# Substitutions in a minibinder against an LLaBIII specificity domain protein

The target was the Type ISP restriction-modification enzyme LLaBIII C-terminal specificity domain-containing protein from Pseudomonadota.

Target sequence: MPRIPRVKAADDFWAFSKAGRVLAALHVNYEQVEPYPVTFIRGDTSLVPPPDPERFYRVEQMKFAGKRPKLDRSTVIYNASITISGIPLEAYDYVVNGKPALEWVMERQCVKTDKASGIVNDANRYAIETVGDPVYPLRLFQRIITVSLETMKIVKALPALGDLS

Starting minibinder: GVEERFERLYRLAQRRARDIRGLIFWLGFQVFRQLAKRALELARARGASEEERELVVRAILDSFIEMQQKFTRRHQ

Predicted structure:
Amino acid sequence: MPRIPRVKAADDFWAFSKAGRVLAALHVNYEQVEPYPVTFIRGDTSLVPPPDPERFYRVEQMKFAGKRPKLDRSTVIYNASITISGIPLEAYDYVVNGKPALEWVMERQCVKTDKASGIVNDANRYAIETVGDPVYPLRLFQRIITVSLETMKIVKALPALGDLS
Amino acid sequence: GVEERFERLYRLAQRRARDIRGLIFWLGFQVFRQLAKRALELARARGASEEERELVVRAILDSFIEMQQKFTRRHQ
């Protein structure tokens, strides 16, 4: 009597295993991910180099355009010189611990003194001193848009519990 | 158990989330945790034995451990 193969369970396992490897590579290699082609509605980022590139690209506190409660999440004021638009709203579907990954990145890309420790967290310091490129925080935000979109594409393609209930 | 192993790795990843590099690692770890949960739930719904379910979770854990090692080498 032929055994009933467990093909569906095996196929689901390989789908999740393959997705895991792809997602791992995506997150390990996030600095090599293509920056999402946002629209620069303020700031001429085509100049290489712009005048005073450390000031032009400096990030202190990224904000959504608009006013509460109707913030425009497709448009981000990066700094006084640069505003980006055209962020696909589905990029915010990549939620980690109750907050979109992009919003975690916005929160971390700042200059902030931790009151408890006195440590100054300055995203520009890493960009200049370690990476050697003042544009790094802007490009990272654009890369995490791509990471978010690709992550959700992979996750949404996986078998869901709703398909079985 | 398996959930205890994921929780310990999650806590370590969360502690590393203080700067941007650690944040990206933490984002990736959370996705892996959710994949393992979904894979286990789906395997259970398809009647997989406890042994088969453990193999599924171990494969995902091994992928995450590999990611952690590669991330540390790449970004430290």

All structures and outcomes here were predicted rather than measured, and real binding may differ.

## Mutant 1

The binder received p.Gln30Asn + p.Phe32Ile + p.Arg74Lys. In its second helix, Gln30 had touched target Val96, and Phe32 had covered target Gly20 and Ala24. In its third, Arg74 had hydrogen-bonded to target Asn29 and Gln32.

The set was predicted to be neutral, so the starting design remained the reference. Asn30 kept the Val96 contact, Ile32 reached only Ala24, and Lys74 bonded to the backbone of target Val28. Nearby contacts came and went, perhaps balancing out.

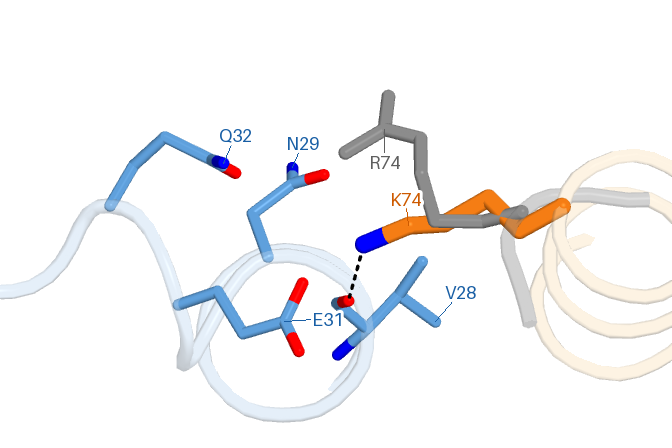
Binder p.Arg74Lys beside target Val28, Asn29, Glu31 and Gln32, with the old side chain gray, the new one orange and target residues blue. The close-ups each come from a single predicted structure, whose polar contacts are dashed; the discussion ignores those that don't recur across predictions.

## Mutant 2

Next came p.Arg21Glu + p.Ile24Lys + p.Leu42Thr, all in the second helix. On the target, Arg21 had touched Tyr126, Ile24 had rested on Tyr30 and Ile144, and Leu42 had met Asp12, Pro159 and Leu164.

A large predicted loss followed, and the binder could no longer be placed reliably. Forcing a charged lysine into the nonpolar site of Ile24 was a plausible cause, although the charge reversal and the smaller threonine could also have contributed.

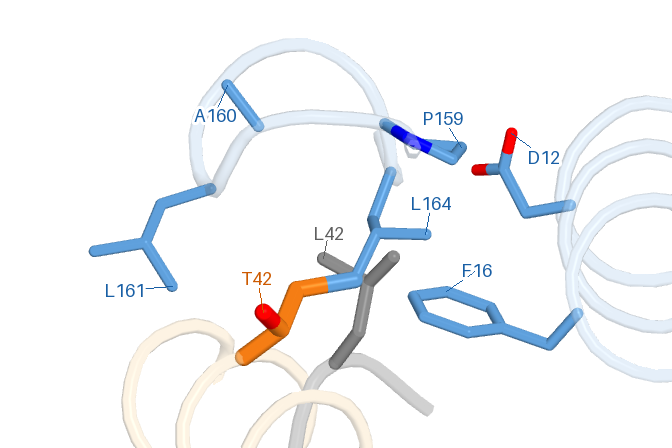
Binder p.Leu42Thr with target Asp12, Phe16, Pro159, Ala160, Leu161 and Leu164.

## Mutant 3

This mutant carried p.Gly28Ser + p.Phe32Tyr. Gly28 had grazed target His27 and Tyr94, one helical turn from where Phe32 covered target Gly20 and Ala24.

It scored below the reference. Ser28 pressed on His27, while Tyr32 hydrogen-bonded to the Gly20 backbone but lost Ala24. Both substitutions added a hydroxyl where the helices approached closely, and the new bond may not have repaid the cost of shedding water.

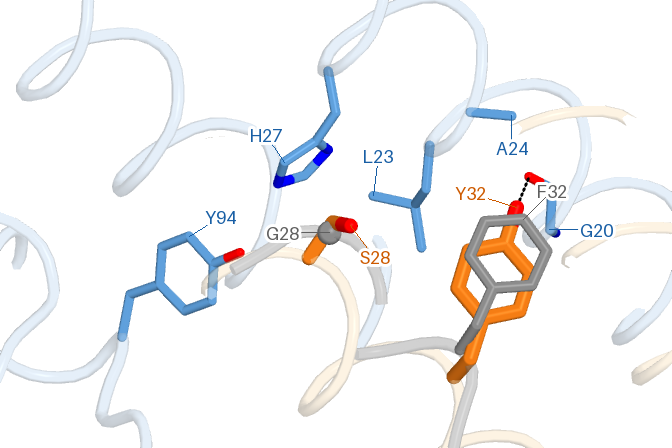
Binder p.Phe32Tyr and p.Gly28Ser with target Gly20, Leu23, Ala24, His27 and Tyr94.

## Mutant 4

The third helix took p.Ala59Met + p.Ser63Ala. Ala59 had sat against target Phe13, and Ser63 had only brushed target Arg21.

No clear change was predicted, and the reference stayed. Met59 traded Phe13 for target Trp14, and Ala63 made no lasting contact. The flexible methionine apparently exchanged one aromatic partner for another at little cost.

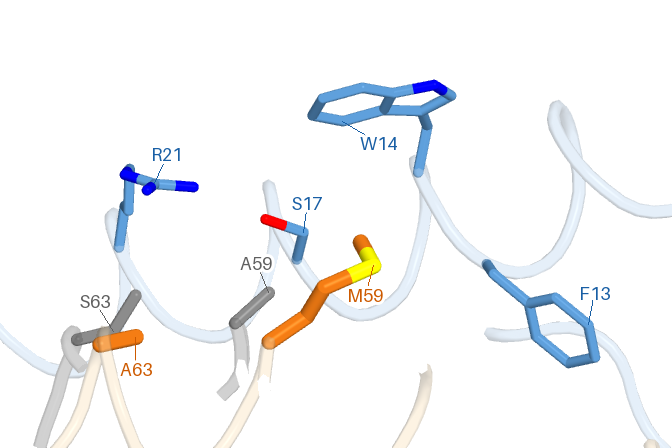
Binder p.Ala59Met and p.Ser63Ala with target Phe13, Trp14, Ser17 and Arg21.

## Mutant 5

In p.Gly28Ala + p.Leu42Ile, the outgoing glycine had lain just within reach of target His27 and Tyr94. The leucine had touched target Asp12, Pro159 and Leu164.

The pair scored level with the reference and was not kept. Ala28 met His27, suggesting room for a methyl group. Ile42 retained Pro159 and Leu164 and swapped Asp12 for target Phe16 and Ala160, so a similar nonpolar shape seemed to serve equally well.

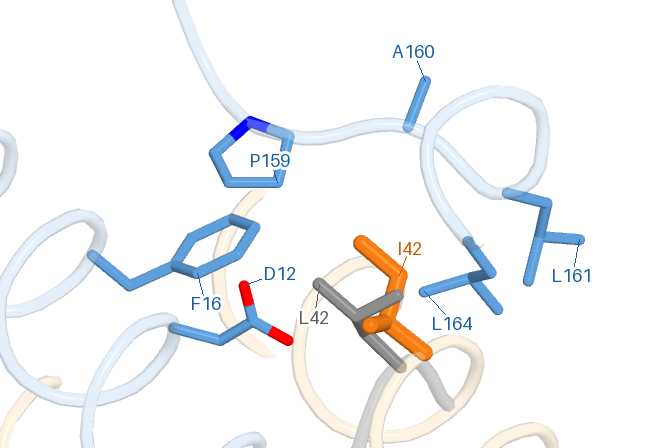
Binder p.Leu42Ile amid target Asp12, Phe16, Pro159, Ala160, Leu161 and Leu164.

## Mutant 6

The substitutions were p.Arg38Lys + p.Ala45Val + p.Ala48Gly + p.Phe71Asp. Arg38 had leaned on target Phe16 and hydrogen-bonded to the backbone at target Val155 and Pro159. Phe71 had covered target His27, Val28 and Tyr30. Ala45 had grazed target Leu164, and Ala48, in a loop, had no stable partner.

The combination was predicted to be strongly deleterious. Lys38 kept Phe16 but neither backbone bond, and the other new residues held no steady contact. Removing both arginine's branched hydrogen-bond donor and an aromatic ring probably weakened two separate anchors.

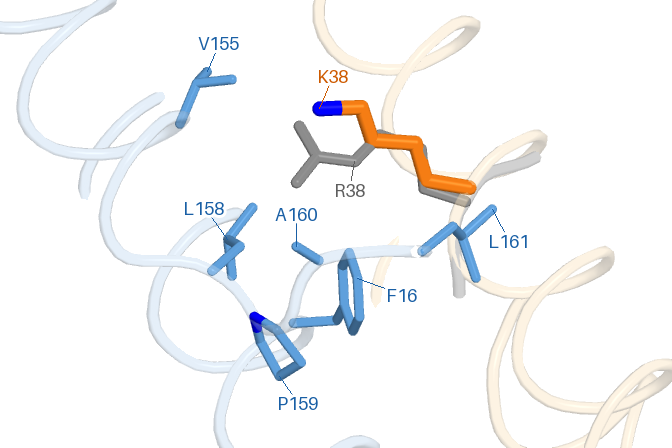
Binder p.Arg38Lys with target Phe16, Val155 and Leu158 through Leu161.

## Mutant 7

This mutant combined p.Ala17Val + p.Glu52Gly + p.Val56Lys + p.Ala59Phe. The backbone of loop residue Ala17 had bonded to target Arg108. In the third helix, Glu52 had formed a salt bridge with target Arg6, while Val56 and Ala59 had touched target Phe13.

It fell far below the reference. The Arg108 bond survived and both Lys56 and Phe59 still met Phe13, but the salt bridge was gone. A helix-loosening glycine, or charge and rigid bulk beside Phe13, may have added to the damage.

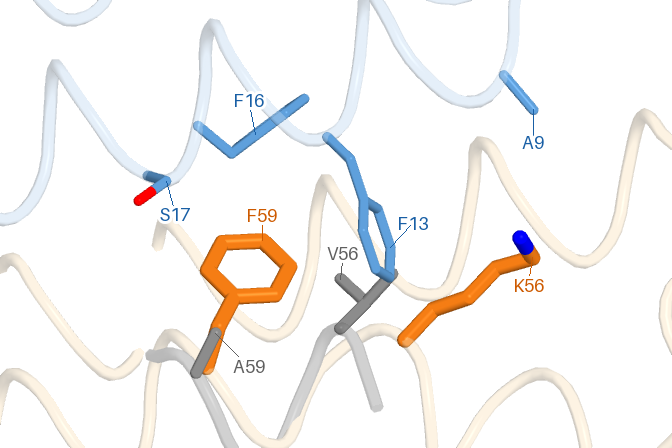
Binder p.Ala59Phe and p.Val56Lys with target Ala9, Phe13, Phe16 and Ser17.

## Mutant 8

Here the binder carried p.Leu35Phe + p.Ser49Asn + p.Phe71Tyr + p.Arg74Lys. On the target, Leu35 had contacted Phe16 and Leu23, Phe71 had spanned His27, Val28 and Tyr30, and Arg74 had bonded to Asn29 and Gln32. Loop residue Ser49 had no regular partner.

The predicted loss was large. Phe35 left Phe16 and lay against target Ala19, Leu23, Val155 and Leu158. Tyr71 retained only Val28, and Lys74 and binder Lys70 and His75 lost their contacts. The larger side chains may have pried the end of the third helix away.

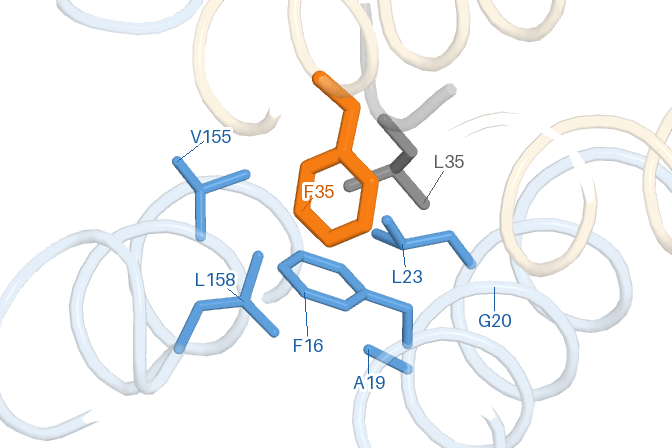
Binder p.Leu35Phe with target Phe16, Ala19, Gly20, Leu23, Val155 and Leu158.

## Mutant 9

The pair p.Arg21Ile + p.Val56Ala replaced an arginine lying on target Tyr126 and a valine lying on target Phe13.

The result was predicted to be deleterious. Both new residues kept those partners, so the contacts offered little explanation. Removing a positive charge near target Glu31 was one possible cost, although binder Arg74 now paired with that glutamate.

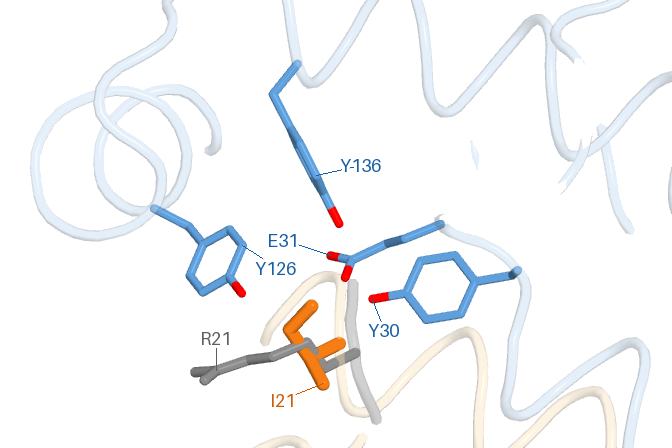
Binder p.Arg21Ile with target Tyr30, Glu31, Tyr126 and Tyr136.

## Mutant 10

The next set was p.Arg18Ser + p.Leu42Arg + p.Phe64Ala. Loop residue Arg18 had skimmed target Arg108, Leu42 had touched target Asp12, Pro159 and Leu164, and Phe64 had no consistent target contact.

This gave a predicted gain and became the reference. Arg42 formed a salt bridge with Asp12, bonded to the backbone of target Ala160 and lay along target Phe16, Pro159 and Leu164. Arginine's nonpolar stem and charged tip plausibly suited this mixed surface. Ser18 also removed a like charge near Arg108, so the credit could not be assigned to one substitution.

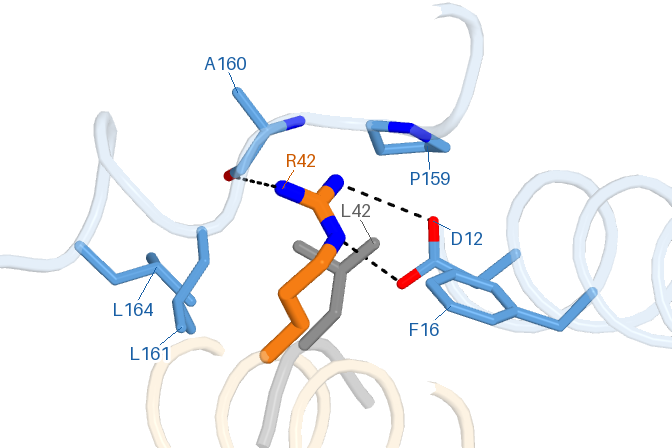
Binder p.Leu42Arg among target Asp12, Phe16, Pro159, Ala160, Leu161 and Leu164.

## Mutant 11

The new reference received p.Arg21Gln + p.Ala39Ile + p.Met67Leu. On the target, Arg21 had touched Tyr126, Ala39 had faced Phe16, and Met67 had rested on Ala24 and Val28.

The mutant scored far lower. Gln21 added a hydrogen bond to target Tyr136, and Leu67 shifted from Ala24 to target His27. Ile39 still met Phe16, but binder Leu35 and Arg38 lost that ring, and Arg38 lost its bond to target Val155. The bulkier isoleucine may have displaced its neighbours.

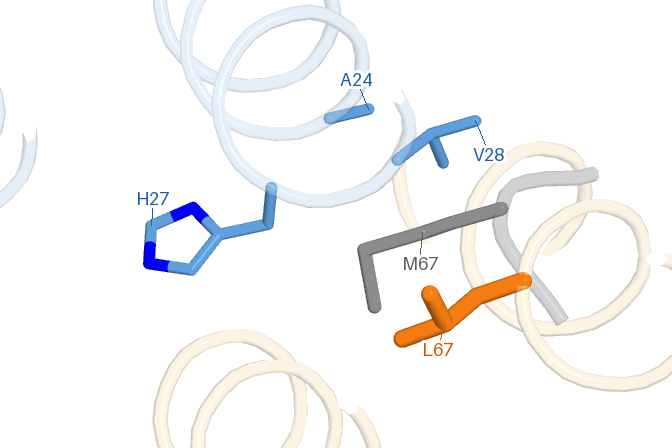
Binder p.Met67Leu with target Ala24, His27 and Val28.

## Mutant 12

The binder was given p.Asp19Ser + p.Leu27Ile + p.Glu41Ala + p.Lys70Glu. Leu27 had contacted target Val96, Ala101 and Trp104, with a backbone bond to target Tyr94. Glu41 had grazed target Leu161, Lys70 had touched target Val28, and loop residue Asp19 had no steady partner.

The set was predicted to be beneficial and was adopted as the reference. Ile27 kept the backbone bond and exchanged Trp104 for packing against Tyr94, while Glu70 stayed on Val28. Binder Arg21 gained a salt bridge with target Glu31 and a hydrogen bond to target Tyr126. A slight reseating of the second helix may have helped, though no substitution was tested alone.

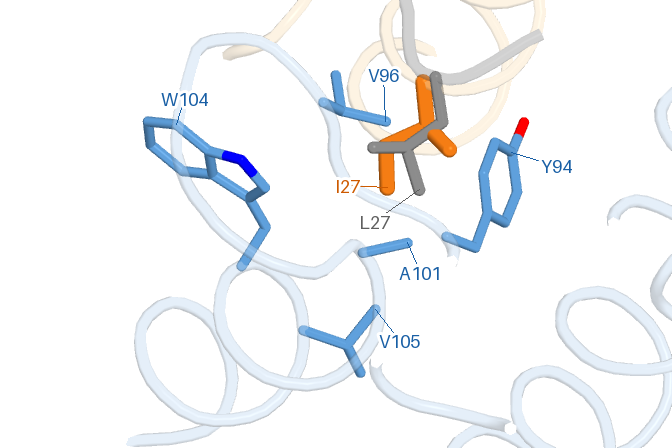
Binder p.Leu27Ile with target Tyr94, Val96, Ala101, Trp104 and Val105.

## Mutant 13

This mutant paired p.Gln30Asn + p.Phe32Leu. Gln30 had touched target Val96, and Phe32 by then spanned target Gly20, Leu23 and Ala24.

It scored above the reference and replaced it. Asn30 kept Val96, Leu32 touched only Gly20, and binder Val56 regained target Phe13. Other contacts were lost, so the reason was not obvious. Leucine may have fitted the close approach at Gly20 more easily than a rigid ring.

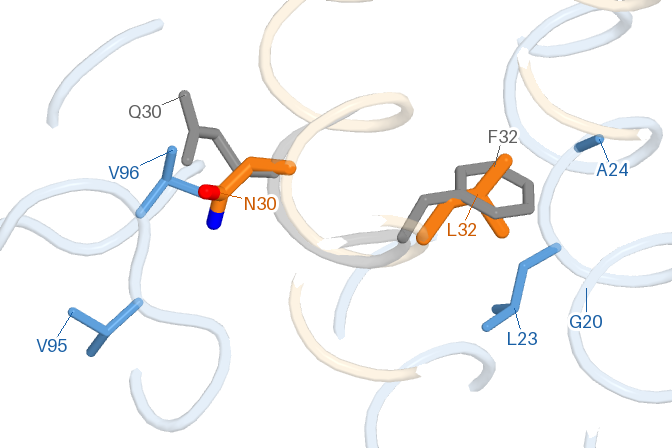
Binder p.Phe32Leu and p.Gln30Asn with target Gly20, Leu23, Ala24, Val95 and Val96.

## Mutant 14

The third helix received p.Leu61Val + p.Arg74Gln. Leu61 had no stable target contact, whereas Arg74 had lain on target Val28 and hydrogen-bonded to its backbone and to target Asn29.

A predicted loss resulted. The shorter, uncharged Gln74 barely reached either residue, which probably loosened this end of the interface. Val61 stayed off the target, but valine's weaker preference for helices could also have mattered.

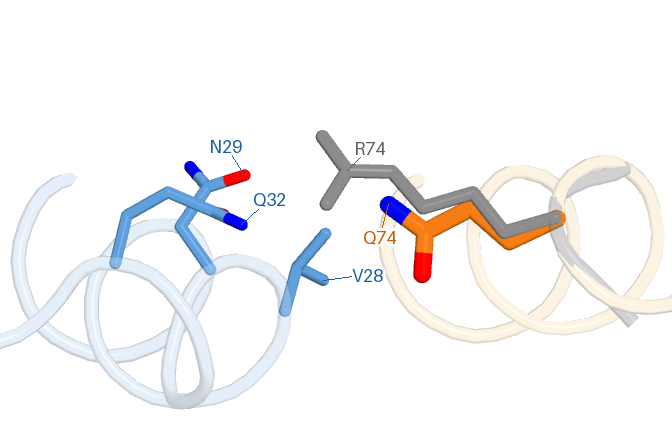
Binder p.Arg74Gln with target Val28, Asn29 and Gln32.

## Mutant 15

In p.Arg21Trp + p.Leu32Tyr + p.Leu35Ile, the outgoing arginine had bonded to target Glu31 and Tyr126. Leu32 had touched target Gly20, and Leu35 had nestled among target Phe16, Ala19, Leu23 and Leu158.

The trio was predicted to be highly deleterious. Trp21 lost both polar interactions and only brushed target Tyr30, while Ile35 kept just Phe16 and Leu158. Tyr32 gained packing and bonds to the target backbone at Gly20 and Ala24. As in mutant 3, such bonds apparently did not offset the costs, here including a lost salt bridge.

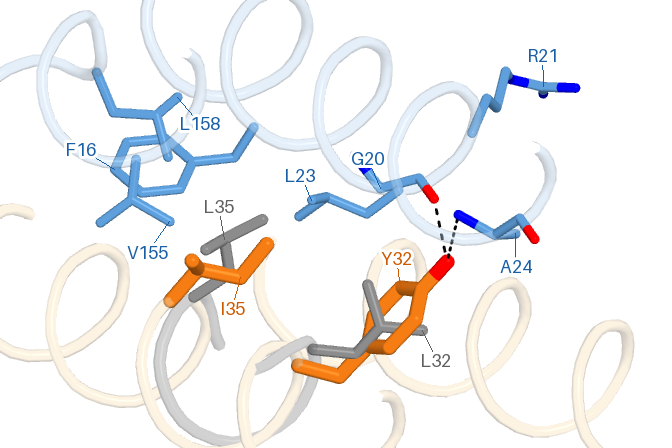
Binder p.Leu35Ile and p.Leu32Tyr with target Phe16, Gly20, Arg21, Leu23, Ala24, Val155 and Leu158.

## Mutant 16

The substitutions were p.Ala17Glu + p.Leu35Val + p.Leu55Ile + p.Ser63Val. Ala17 had made a backbone bond to target Arg108, and Leu35 had contacted target Phe16, Ala19, Leu23 and Leu158. Leu55 had grazed target Phe13, and Ser63 the target helix around Gly20.

This mutant scored below the reference. Ile55 settled on Phe13 and Val63 on target Gly20 and Arg21, but Glu17 lost the Arg108 bond. Val35 no longer reached Ala19 or Leu23, suggesting that valine underfilled the pocket.

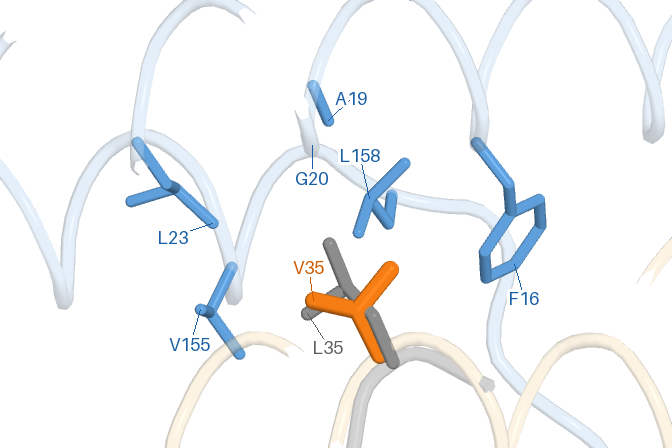
Binder p.Leu35Val with target Phe16, Ala19, Gly20, Leu23, Val155 and Leu158.

## Mutant 17

The second helix took p.Leu35Ile + p.Ala41Ile. Leu35 had filled the pocket of target Phe16, Ala19, Leu23 and Leu158, while Ala41 had barely met target Leu161.

The pair was predicted to be neutral and was not retained. Ile35 preserved its predecessor's contacts, and Ile41 rested on Leu161 without evident benefit. This tolerance suggested that the loss in mutant 15 arose mainly from the substitutions accompanying Ile35.

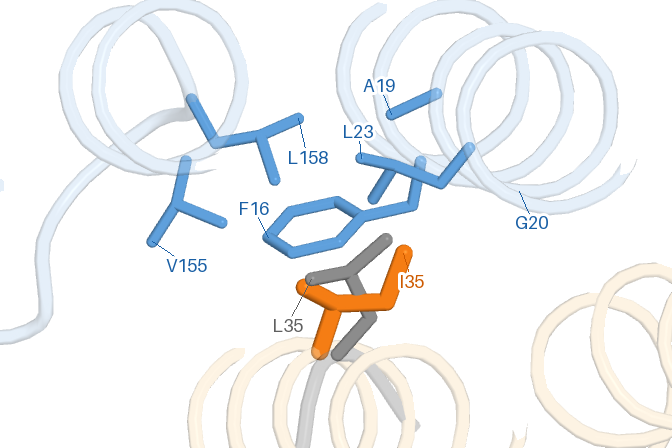
Binder p.Leu35Ile with target Phe16, Ala19, Gly20, Leu23, Val155 and Leu158.

## Mutant 18

This mutant carried p.Gly28Ile + p.Leu32Met + p.Arg42His + p.Ile60Phe. On the target, Gly28 had skimmed His27 and Tyr94, Leu32 had touched Gly20, and Ile60 had touched Phe16. Arg42 had paired with target Asp12 and bonded to the target backbone at Ala160.

A large loss was predicted. Met32 kept Gly20, and Phe60 added target Ser17. His42 bonded to the backbone of target Pro159 but lost the salt bridge. Ile28 pressed on target His27 and Val28 and may have wedged the helices apart, since binder Arg21 lost target Glu31 and binder Ile27 lost its bond to Tyr94.

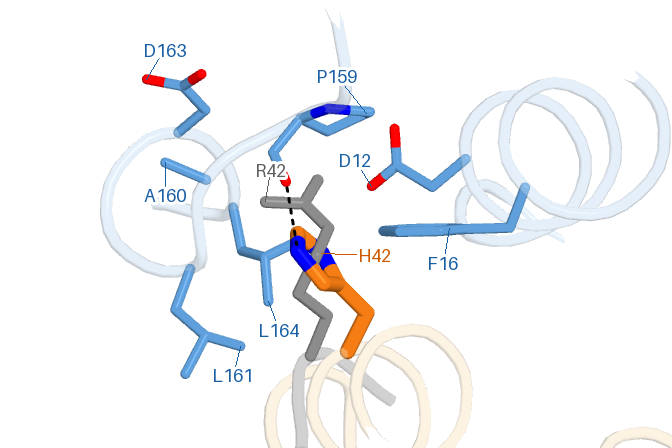
Binder p.Arg42His with target Asp12, Phe16, Pro159, Ala160, Leu161, Asp163 and Leu164.

## The final design and what the predictions favored

Mutant 13 was the best design, combining its own substitutions with those of mutants 10 and 12. It scored far above the start, with a confidently modelled interface.

Final minibinder: GVEERFERLYRLAQRRASSIRGLIFWIGFNVLRQLAKRALARARARGASEEERELVVRAILDSAIEMQQEFTRRHQ

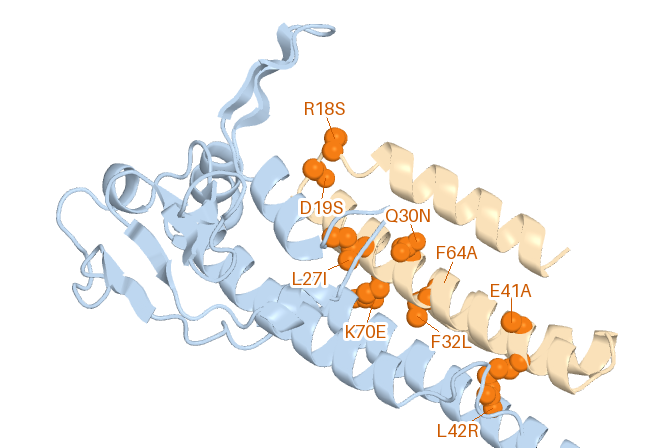
The final complex, with the target pale blue, the binder pale orange and side chains that differ from the start as orange spheres.

The predictions favored a nonpolar face along the binder's second helix. Binder Ile20, Leu23, Ile24, Trp26, Ile27 and Val31 covered a target surface including Tyr30, Tyr94, Val96, Trp104 and Leu140, although most were never varied. Binder position 35 suited leucine or isoleucine beside target Phe16 and Leu23. Near the target helix, the preferred binder residues were glycine or alanine at 28, leucine at 32 and alanine at 39. On the third helix, binder Val56 and Ala59 met target Phe13, while Met67 and Phe71 covered the patch around target Val28.

Around this core, the predictions favored binder arginines: Arg21 for target Glu31 and Tyr126, Arg38 for the target backbone at Val155, Arg42 and Arg46 for target Asp12, and Arg74 for target Val28 and Asn29, where lysine was tolerated once.

Since substitutions always came in groups, the warnings remained inferences. The predictions disfavored replacing binder Arg21, Arg38 or Phe71, placing charge at 24 or 56, adding bulk at 28 or 39, using tyrosine at 32, and overfilling or underfilling the pocket at 35.